Scientist: The target is nucleoid-associated protein C8P65_10292 from Capnocytophaga: MFGNMMDMMGKLQEIKQKTDEAKEQLSNVLLEESTADGSVKVTITANREIKSISISDTLLEDKEALEDFLILTLNKAIAKATEKNEATLAAVAKQGLPFNF

The starting antibody Fv, numbered sequentially along each chain, is: VH: QVQLVQSGAEVKKPGASVKVSCKASGYTSTRPSIEWVRQAPRQGLEWMGEIFLNDDFIRLNQKFKDRVTMTRDTSTSTVYMELSSLRSEDTAVYYCARRDAKYGLLYWGQGTLVTVSS VL: DIVMTQTPLSLSVTPGQPASISCRSSQSLLTTDGKNKLYWYLHKPGQPPQLLIYEASNRFSGVPDRFSGSGSGTDFTLKISRVEAEDVGVYYCMQKLNGLRTFGGGTKVEIK

Co-folded model of the target and the binder:
């Protein structure tokens, strides 16, 4: 039991380090979202940092549509980044932790 | 020429749901959103929310957030507004409308009377 | 939410006489580009609402010139210079400043 506890604590430290490394690497994962017609495009990292927004000039005629499409596309991008982030971190945790101590 | 055609009148019991359709036709260079407004006898006109025909954007009046579902069928250019857990105060004429960037809510459907009675 | 307060609740008007309807918003509706996001509608029974005035003061196409809108910021007025039988119905102001729409409580105009 004590020898296995020391091995388990060492494994938990390794999993924490890998989790921290994965969090840092998620900033290098680029994801894109857009409106169906491509009039708004957003690039975001898997750590939810927005890298670019592209807006079609045709939306400048309708400020409300521009605002609505920004809300839509930004929220889709954030959801996509969140899914990628959570899936990546869950995969790291699953590989490292035994379920029955 | 933009036209909005709604489904017919409905009579419902309290606690039921109603689903009103709005078919859009006509051409414009902008992507249409469809907005829902109801006219209740004691409350006048009340904005319920909006949905885009060709995208997943939905904005709801918080008053209705838990009871309103808006969906679309882009192949038929039709949007739907479903109001659940109906009460007698939901008796109203329900309109779909399309805004113009300059002119506000400009194009209106003919309205759908929903009557909620025991 | 932006609250829109309309007065009066009803008007009974002799044909050919003027009518005036007030609308007040809880916030300024004037945008930085100099436009007031305030709209006037006429709602007749059995018909959808009809746009009369857009951006506080501009008549929509086909609206008779007896209708005029004025005001800015928080206080707005719809005036009918000579009320006719076809003008009977309920008048609403509406704001569309910030993605949500709110209507005034309505003003019923009748011929006496």
């Amino acid at each position: 039991m004590f020898g296995n506890m020391m091995d388990m604590m060492g494994k938990l430290q390794e999993i924490k380090q890998k989790t921290d490394e994965a969090k840092e690497q998620l900033s290098n994962v680029l994801l894109e979202e857009s409106t169906a017609d491509g009039s708004v495009k957003v690039t975001i990292t898997a750590n939810r940092e927005i890298k670019s927004i592209s807006i079609s000039d045709t939306l400048l005629e309708d400020k409300e549509a521009l605002e609505d499409f920004l809300i839509l596309t930004l929220n889709k991008a954030i959801a996509k980044a969140t899914e990628k982030n959570e899936a990546t971190l869950a995969a790291v945790a699953k590989q490292g932790l035994p379920f029955n101590f | 020429q933009v036209q909005l055609v709604q489904s017919g009148a409905e009579v419902k019991k309290p606690g039921a749901s109603v689903k009103v359709s709005c078919k859009a036709s006509g051409y414009t260079s902008t992507r249409p959103s469809i907005e829902w407004v109801r006219q209740a006898p004691r409350q006048g006109l009340e904005w319920m929310g909006e949905i885009f025909l060709n995208d997943d954007f939905i904005r709801l009046n918080q008053k209705f957030k838990d009871r309103v579902t808006m969906t679309r069928d882009t192949s038929t250019s039709t949007v739907y507004m479903e109001l659940s857990s109906l009460r007698s105060e939901d008796t109203a004429v329900y309109y779909c409308a399309r805004r113009d960037a300059k002119y506000g809510l400009l194009y209106w459907g003919q309205g759908t009377l929903v009557t909620v009675s025991s | 939410d932006i609250v829109m307060t309309q007065t009066p609740l009803s008007l009974s008007v002799t044909p050919g006489q003027p009518a005036s309807i007030s609308c007040r918003s809880s916030q300024s509706l004037l945008t930085t580009d100099g436009k007031n996001k305030l709209y006037w509608y006429l709602h007749k029974p059995g018909q959808p609402p009809q746009l009369l005035i857009y951006e506080a003061s501009n008549r929509f196409s086909g609206v008779p010139d007896r209708f005029s809108g004025s005001g800015s910021g928080t206080d707005f007025t719809l005036k009918i210079s000579r009320v006719e039988a076809e003008d009977v119905g309920v008048y609403y102001c509406m704001q569309k400043l910030n993605g949500l729409r709110t209507f005034g409580g309505g003003t019923k105009v009748e011929i006496k």

Colleague: Every structure and outcome here is a model's prediction, not a measurement.

Scientist: What does heavy-chain aspartate 55 to glutamate do?

Colleague: It ranks higher than the start and becomes the incumbent. The start has no reliable placement on the target. Glu55, in CDR-H2, rests against target Thr35, Ala36 and Phe69 and hydrogen-bonds to the backbone of Ala36 and Asp37. Its extra methylene probably helps it reach that loop, despite the nearby negative charge of Asp37.

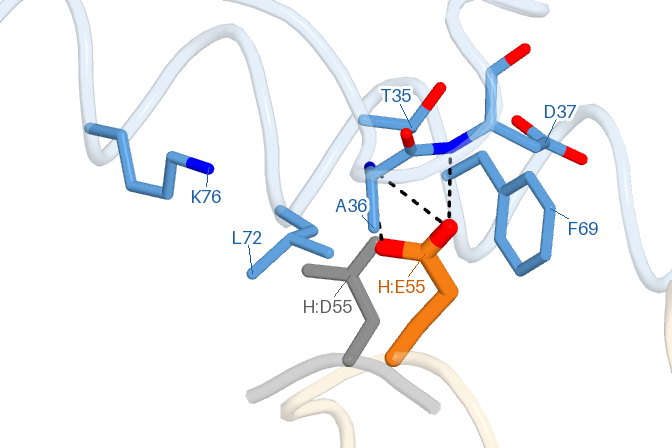
Heavy-chain aspartate 55 (gray) to glutamate (orange), with target Thr35, Ala36, Asp37 and Phe69 in blue. The close-ups each come from a single predicted structure, whose polar contacts are dashed; the text goes by what most predictions agree on, which may be fewer bonds.

Scientist: And heavy-chain glutamate 55 to phenylalanine, aspartate 56 to methionine and phenylalanine 57 to tryptophan?

Colleague: That mutant ranks far lower, and its placement is uncertain. Phenylalanine cannot make Glu55's side-chain hydrogen bonds, and tryptophan may crowd the spot where Phe57 meets target Asp68, Ile71 and Leu72. Heavy-chain Asp56 only grazes Leu72, but the three effects cannot be separated.

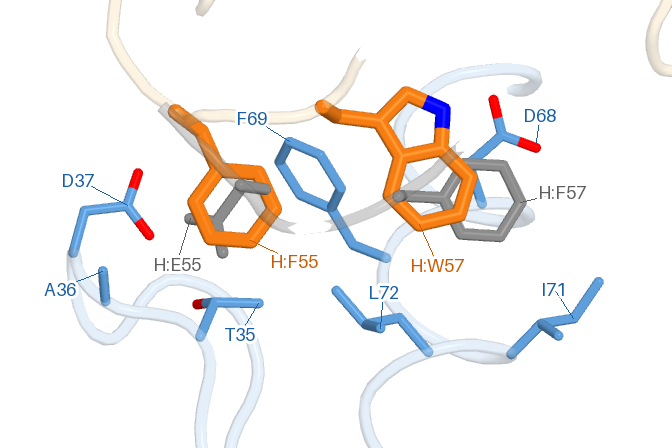
Heavy-chain glutamate 55 to phenylalanine and phenylalanine 57 to tryptophan, with target Ala36, Asp68, Ile71 and Leu72.

Scientist: What about heavy-chain glutamate 55 to tryptophan with phenylalanine 57 to lysine?

Colleague: It ranks far lower, with no dependable pose. Besides losing the glutamate, it puts a charge where an aromatic ring covers target Ile71 and Leu72, which probably suits those nonpolar residues poorly.

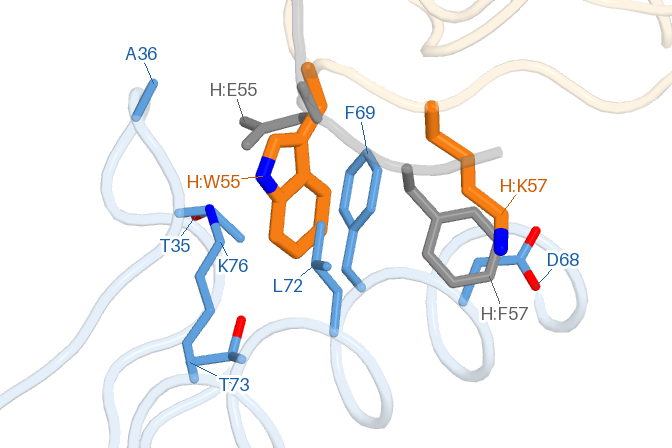
Heavy-chain glutamate 55 to tryptophan and phenylalanine 57 to lysine, with target Ala36, Asp68, Phe69 and Leu72.

Scientist: Heavy-chain glutamate 55 to aspartate with isoleucine 58 to threonine?

Colleague: The pair ranks lower and cannot be placed reliably. Heavy-chain Ile58 has no consistent target contact, so its part is unclear, but the result agrees with the earlier preference for the longer acid at 55.

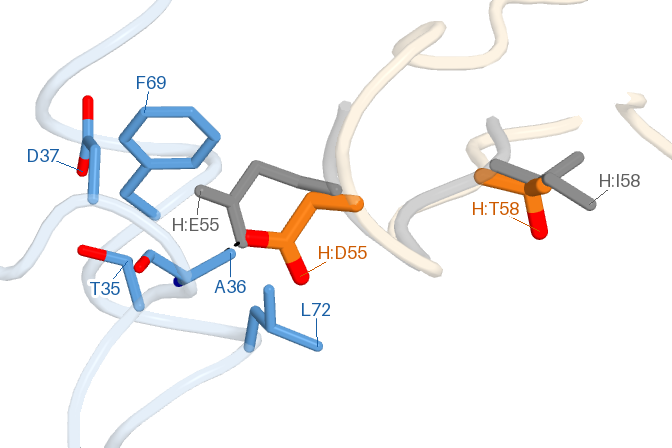
Heavy-chain glutamate 55 to aspartate and isoleucine 58 to threonine, with target Thr35, Ala36 and Asp37.

Scientist: How about heavy-chain glutamate 55 to histidine and arginine 99 to valine?

Colleague: This ranks lower, and the pose is unsettled. In the incumbent, Arg99 of CDR-H3 forms salt bridges with target Asp62 and Glu64. Valine cannot pair with acids, so that loss may add to the loss of Glu55.

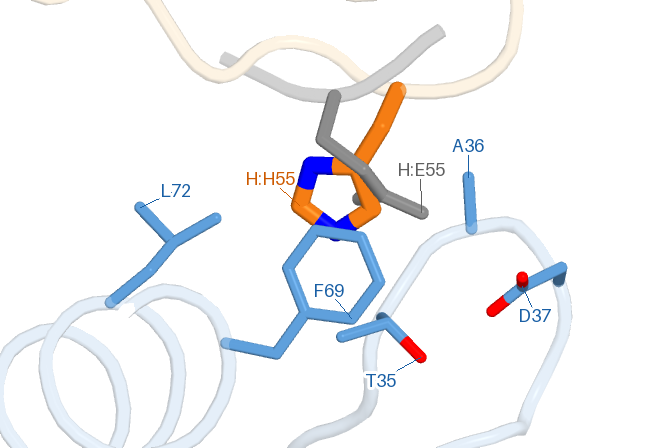
Heavy-chain glutamate 55 to histidine, with target Thr35, Ala36 and Asp37.

Scientist: And heavy-chain glutamate 55 to tyrosine with arginine 59 to glutamate?

Colleague: The mutant ranks far lower, without a trustworthy pose. Heavy-chain Arg59 forms a salt bridge with target Asp68, so reversing its charge could turn attraction into repulsion. The tyrosine may also contribute.

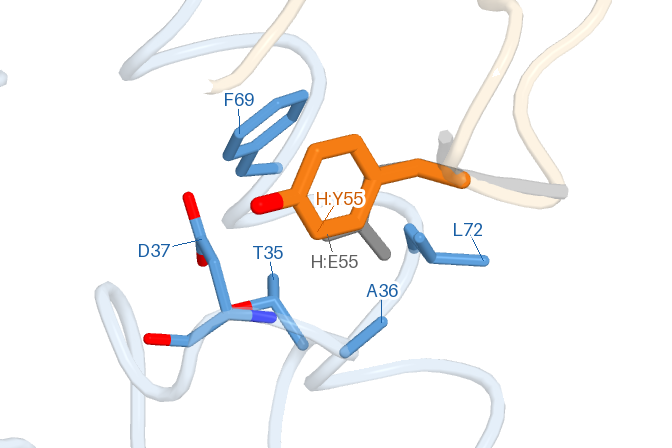
Heavy-chain glutamate 55 to tyrosine, overlaid on the incumbent's pose, with target Ala36, Asp37 and Phe69.

Scientist: What comes of heavy-chain arginine 31 to asparagine, aspartate 56 to leucine and arginine 99 to histidine?

Colleague: Together they rank lower. Arg31, in CDR-H1, pairs with target Asp37, hydrogen-bonds to Thr58 and lies against Leu59 and Phe69; asparagine keeps only Phe69. Heavy-chain His99 trades the salt bridges for a hydrogen bond to target Glu64, Leu56 only brushes target Leu72, and Glu55 loses its bond to the Asp37 backbone. A new backbone hydrogen bond from light-chain Gly99 to Glu64 apparently does not compensate.

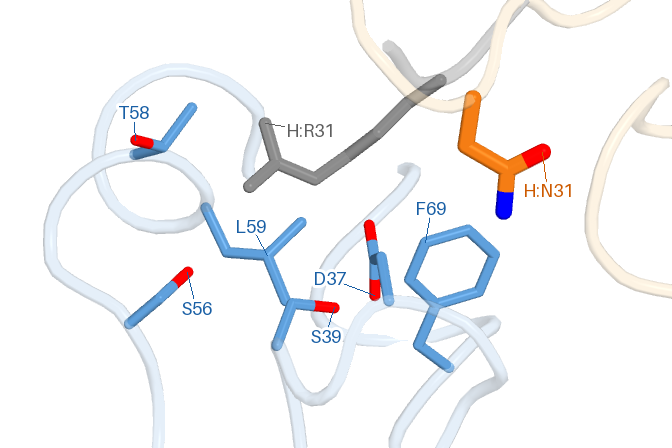
Heavy-chain arginine 31 to asparagine, with target Asp37, Thr58, Leu59 and Phe69.

Scientist: Heavy-chain glutamate 55 to aspartate with aspartate 56 to proline?

Colleague: It ranks lower. Asp55 still bonds to the backbone of target Ala36 but misses Thr35, Asp37 and Phe69, consistent with a shorter reach. Both new residues touch target Leu72, while heavy-chain Phe57 loses that contact.

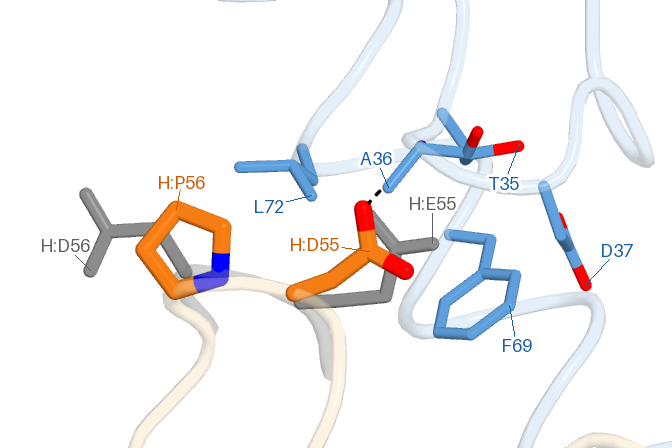
Heavy-chain glutamate 55 to aspartate and aspartate 56 to proline, with target Ala36, Asp37 and Leu72.

Scientist: What about heavy-chain arginine 31 to serine and glutamate 55 to leucine?

Colleague: That combination ranks far lower and has no reliable placement. Serine lacks the charge that pairs with target Asp37, and leucine's side chain cannot hydrogen-bond to that loop. Either loss could matter.

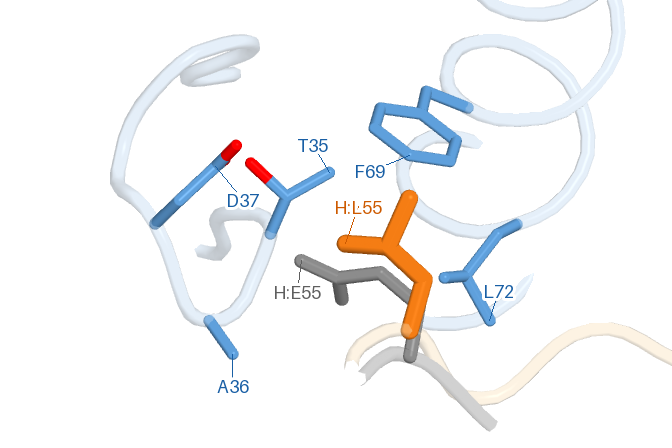
Heavy-chain glutamate 55 to leucine, overlaid on the incumbent's pose, with target Thr35, Ala36 and Asp37.

Scientist: And heavy-chain glutamate 55 to arginine alone?

Colleague: It ranks far lower, with an uncertain pose. A positive charge might seem attractive beside target Asp37, but Glu55's hydrogen bonds go to the backbone. The loop probably calls for an acceptor, and arginine's side chain is a donor.

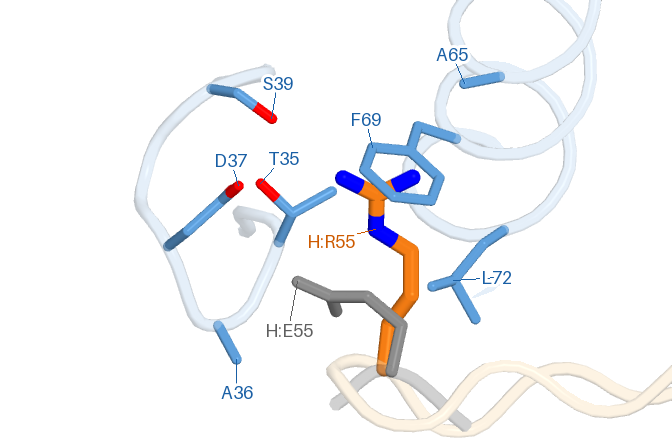
Heavy-chain glutamate 55 to arginine, overlaid on the incumbent's pose, with target Ala36, Asp37 and Phe69.

Scientist: How do heavy-chain arginine 31 to threonine, phenylalanine 52 to leucine and phenylalanine 57 to glutamate fare?

Colleague: They rank lower, and the pose shifts. Phe52, in CDR-H2, covers target Ala65, Asp68 and Phe69, whereas leucine reaches only Phe69. Heavy-chain Glu57 keeps only target Leu72, and Thr31 just skims target Asp62. Heavy-chain Glu55 gains a salt bridge to target Lys76 but loses its bond to Asp37. Thinner coverage of the helix may be part of the cost.

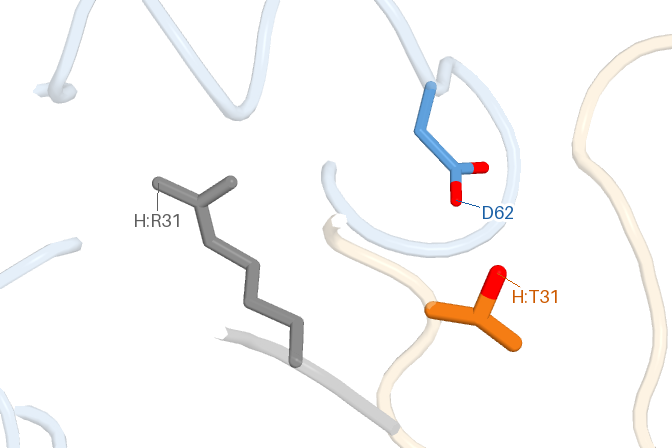
Heavy-chain arginine 31 to threonine, with the old binder overlaid on the new pose and target Asp62 drawn.

Scientist: Heavy-chain glutamate 55 to tryptophan by itself?

Colleague: This mutant ranks lower and cannot be placed with confidence. A large ring apparently cannot replace the glutamate's backbone bonds. The drop is larger when heavy-chain Lys57 accompanies it, suggesting that the lysine carries its own cost.

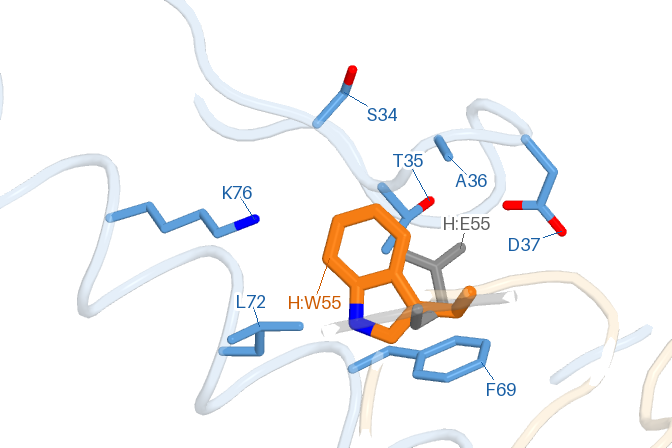
Heavy-chain glutamate 55 to tryptophan, with target Thr35, Ala36, Asp37 and Phe69.

Scientist: And heavy-chain arginine 31 to glutamine with aspartate 56 to isoleucine?

Colleague: It ranks lower. Gln31 makes no lasting target contact, and Ile56 only grazes target Leu72. Heavy-chain Glu55 also loses its bond to target Asp37, and Phe57 loses target Ile71, so contacts seem to be surrendered with nothing in return.

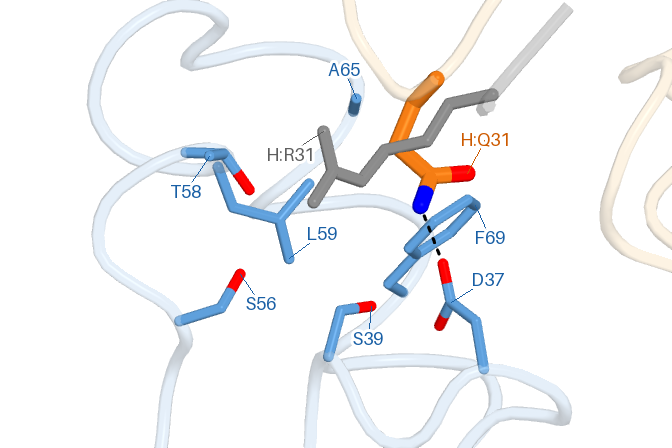
Heavy-chain arginine 31 to glutamine, with target Asp37, Thr58, Leu59 and Phe69.

Scientist: What about heavy-chain arginine 31 to proline and alanine 101 to proline, with light-chain phenylalanine 60 to leucine?

Colleague: That ranks higher, and all three edits enter the incumbent. Pro31 gives up arginine's polar bonds but keeps target Leu59 and Phe69 and adds Asp62 and Ala65, while heavy-chain Thr30 now meets Asp62 too. Pro101, in CDR-H3, touches Asp62 just as alanine does, and light-chain position 60, in CDR-L2, has no consistent contact either way. A snug fit of the Pro31 ring is a plausible reason, though no mutant isolates it.

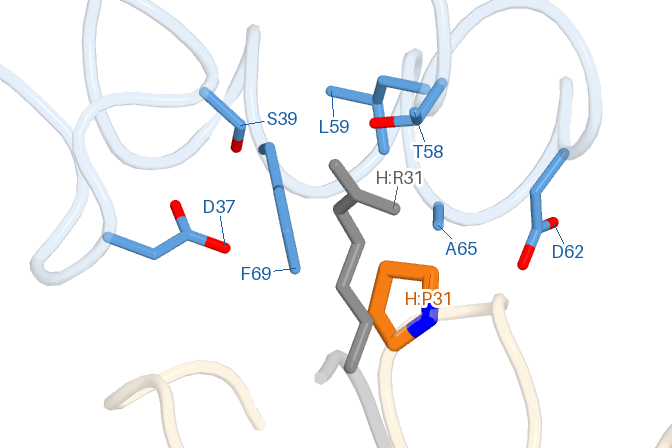
Heavy-chain arginine 31 to proline, with target Leu59, Asp62, Ala65 and Phe69.

Scientist: Heavy-chain phenylalanine 52 to tyrosine with light-chain threonine 31 to aspartate?

Colleague: The pair ranks higher, and both are carried forward. Tyr52 keeps the ring's contacts and adds a hydrogen bond to target Asp68. In CDR-L1, Asp31 forms a salt bridge with target Lys63 where threonine has no regular partner, and light-chain Thr32 and Asp33 also engage that lysine. Either edit, or both, could explain the gain.

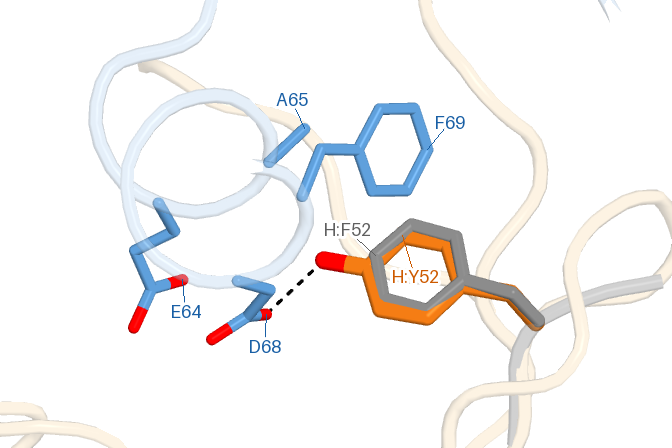
Heavy-chain phenylalanine 52 to tyrosine, with target Ala65, Asp68 and Phe69.

Scientist: What does heavy-chain glutamate 50 to aspartate do?

Colleague: It ranks about level, so the incumbent stays. Glu50, in CDR-H2, sits near target Asp68, and aspartate sits near target Glu64 instead. One repulsion seems to replace another, although heavy-chain Arg59 gains a salt bridge to Glu64.

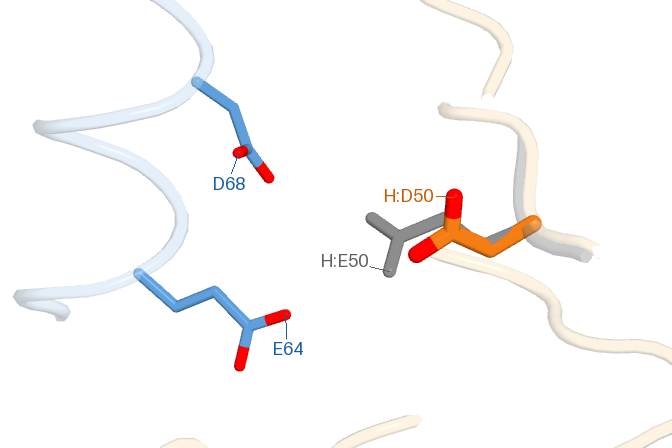
Heavy-chain glutamate 50 to aspartate, with target Glu64 and Asp68.

Scientist: And heavy-chain proline 101 to histidine?

Colleague: The rank is essentially unchanged, and proline stays. Both residues lie against target Asp62, suggesting a tolerant position. Heavy-chain Pro31 loses Asp62 and light-chain Thr32 loses its bond to target Lys63, at no evident cost.

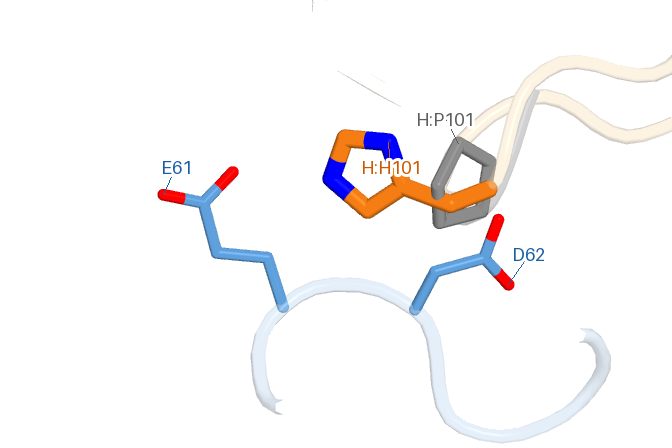
Heavy-chain proline 101 to histidine, with target Glu61 and Asp62.

Scientist: How about heavy-chain tyrosine 52 to methionine?

Colleague: It ranks lower. Methionine still touches target Asp68 and Phe69 but loses Ala65 and the hydrogen bond, and heavy-chain Pro31 loses target Asp62. Heavy-chain Glu55 and Phe57 pick up target Leu72, yet a ring with a hydroxyl appears to suit this helix better.

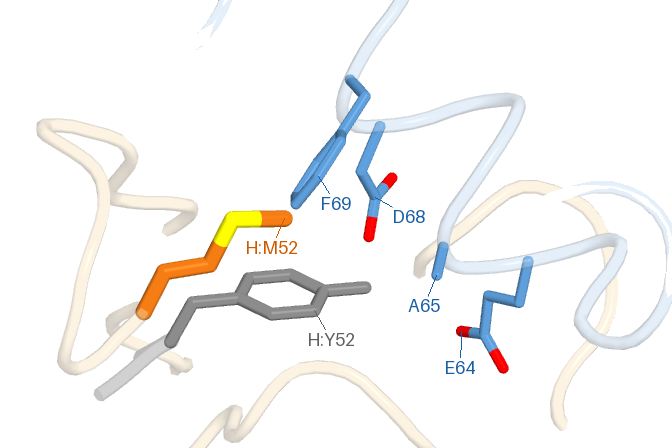
Heavy-chain tyrosine 52 to methionine, with target Ala65, Asp68 and Phe69.

Scientist: Which design is best overall?

Colleague: The incumbent with heavy-chain Pro31, Tyr52, Glu55 and Pro101 and light-chain Asp31 and Leu60. It ranks far higher than the start, and its interface is predicted with moderate confidence.

Its sequence is: VH: QVQLVQSGAEVKKPGASVKVSCKASGYTSTPPSIEWVRQAPRQGLEWMGEIYLNEDFIRLNQKFKDRVTMTRDTSTSTVYMELSSLRSEDTAVYYCARRDPKYGLLYWGQGTLVTVSS VL: DIVMTQTPLSLSVTPGQPASISCRSSQSLLDTDGKNKLYWYLHKPGQPPQLLIYEASNRLSGVPDRFSGSGSGTDFTLKISRVEAEDVGVYYCMQKLNGLRTFGGGTKVEIK

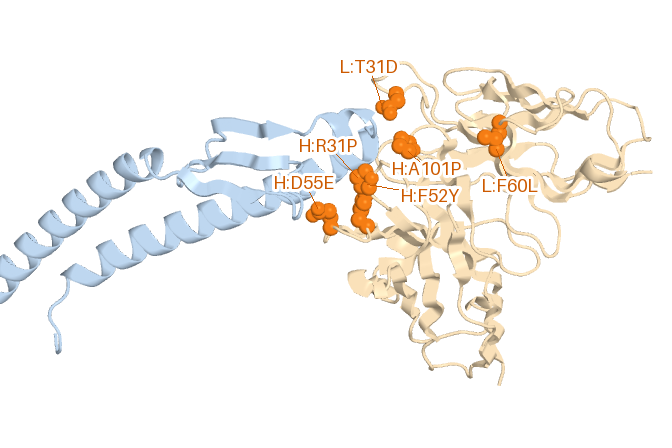
The whole final complex, with the target pale blue, the binder pale orange and side chains that differ from the start as orange spheres.

Scientist: So what does this target want from a binder?

Colleague: The predictions most clearly favor glutamate at heavy-chain 55, an acceptor long enough to reach the backbone of target Ala36 and Asp37. They also favor aromatic rings against the helix from Ala65 to Leu72, with tyrosine at heavy-chain 52 and phenylalanine at 57.

On the less direct evidence of combined edits, they favor a compact proline at heavy-chain 31 and complementary charges: heavy-chain Arg59 for target Asp68, heavy-chain Arg99 for target Asp62 and Glu64, and light-chain Asp31 for target Lys63. Light-chain Lys96 and Arg101 also pair with Glu64, though no mutant tests them.

The predictions argue against a shorter, aromatic or positive side chain at heavy-chain 55, against losing the ring at 52 and, more tentatively, against charging position 57 or removing the arginines at 59 and 99 that face this acidic surface.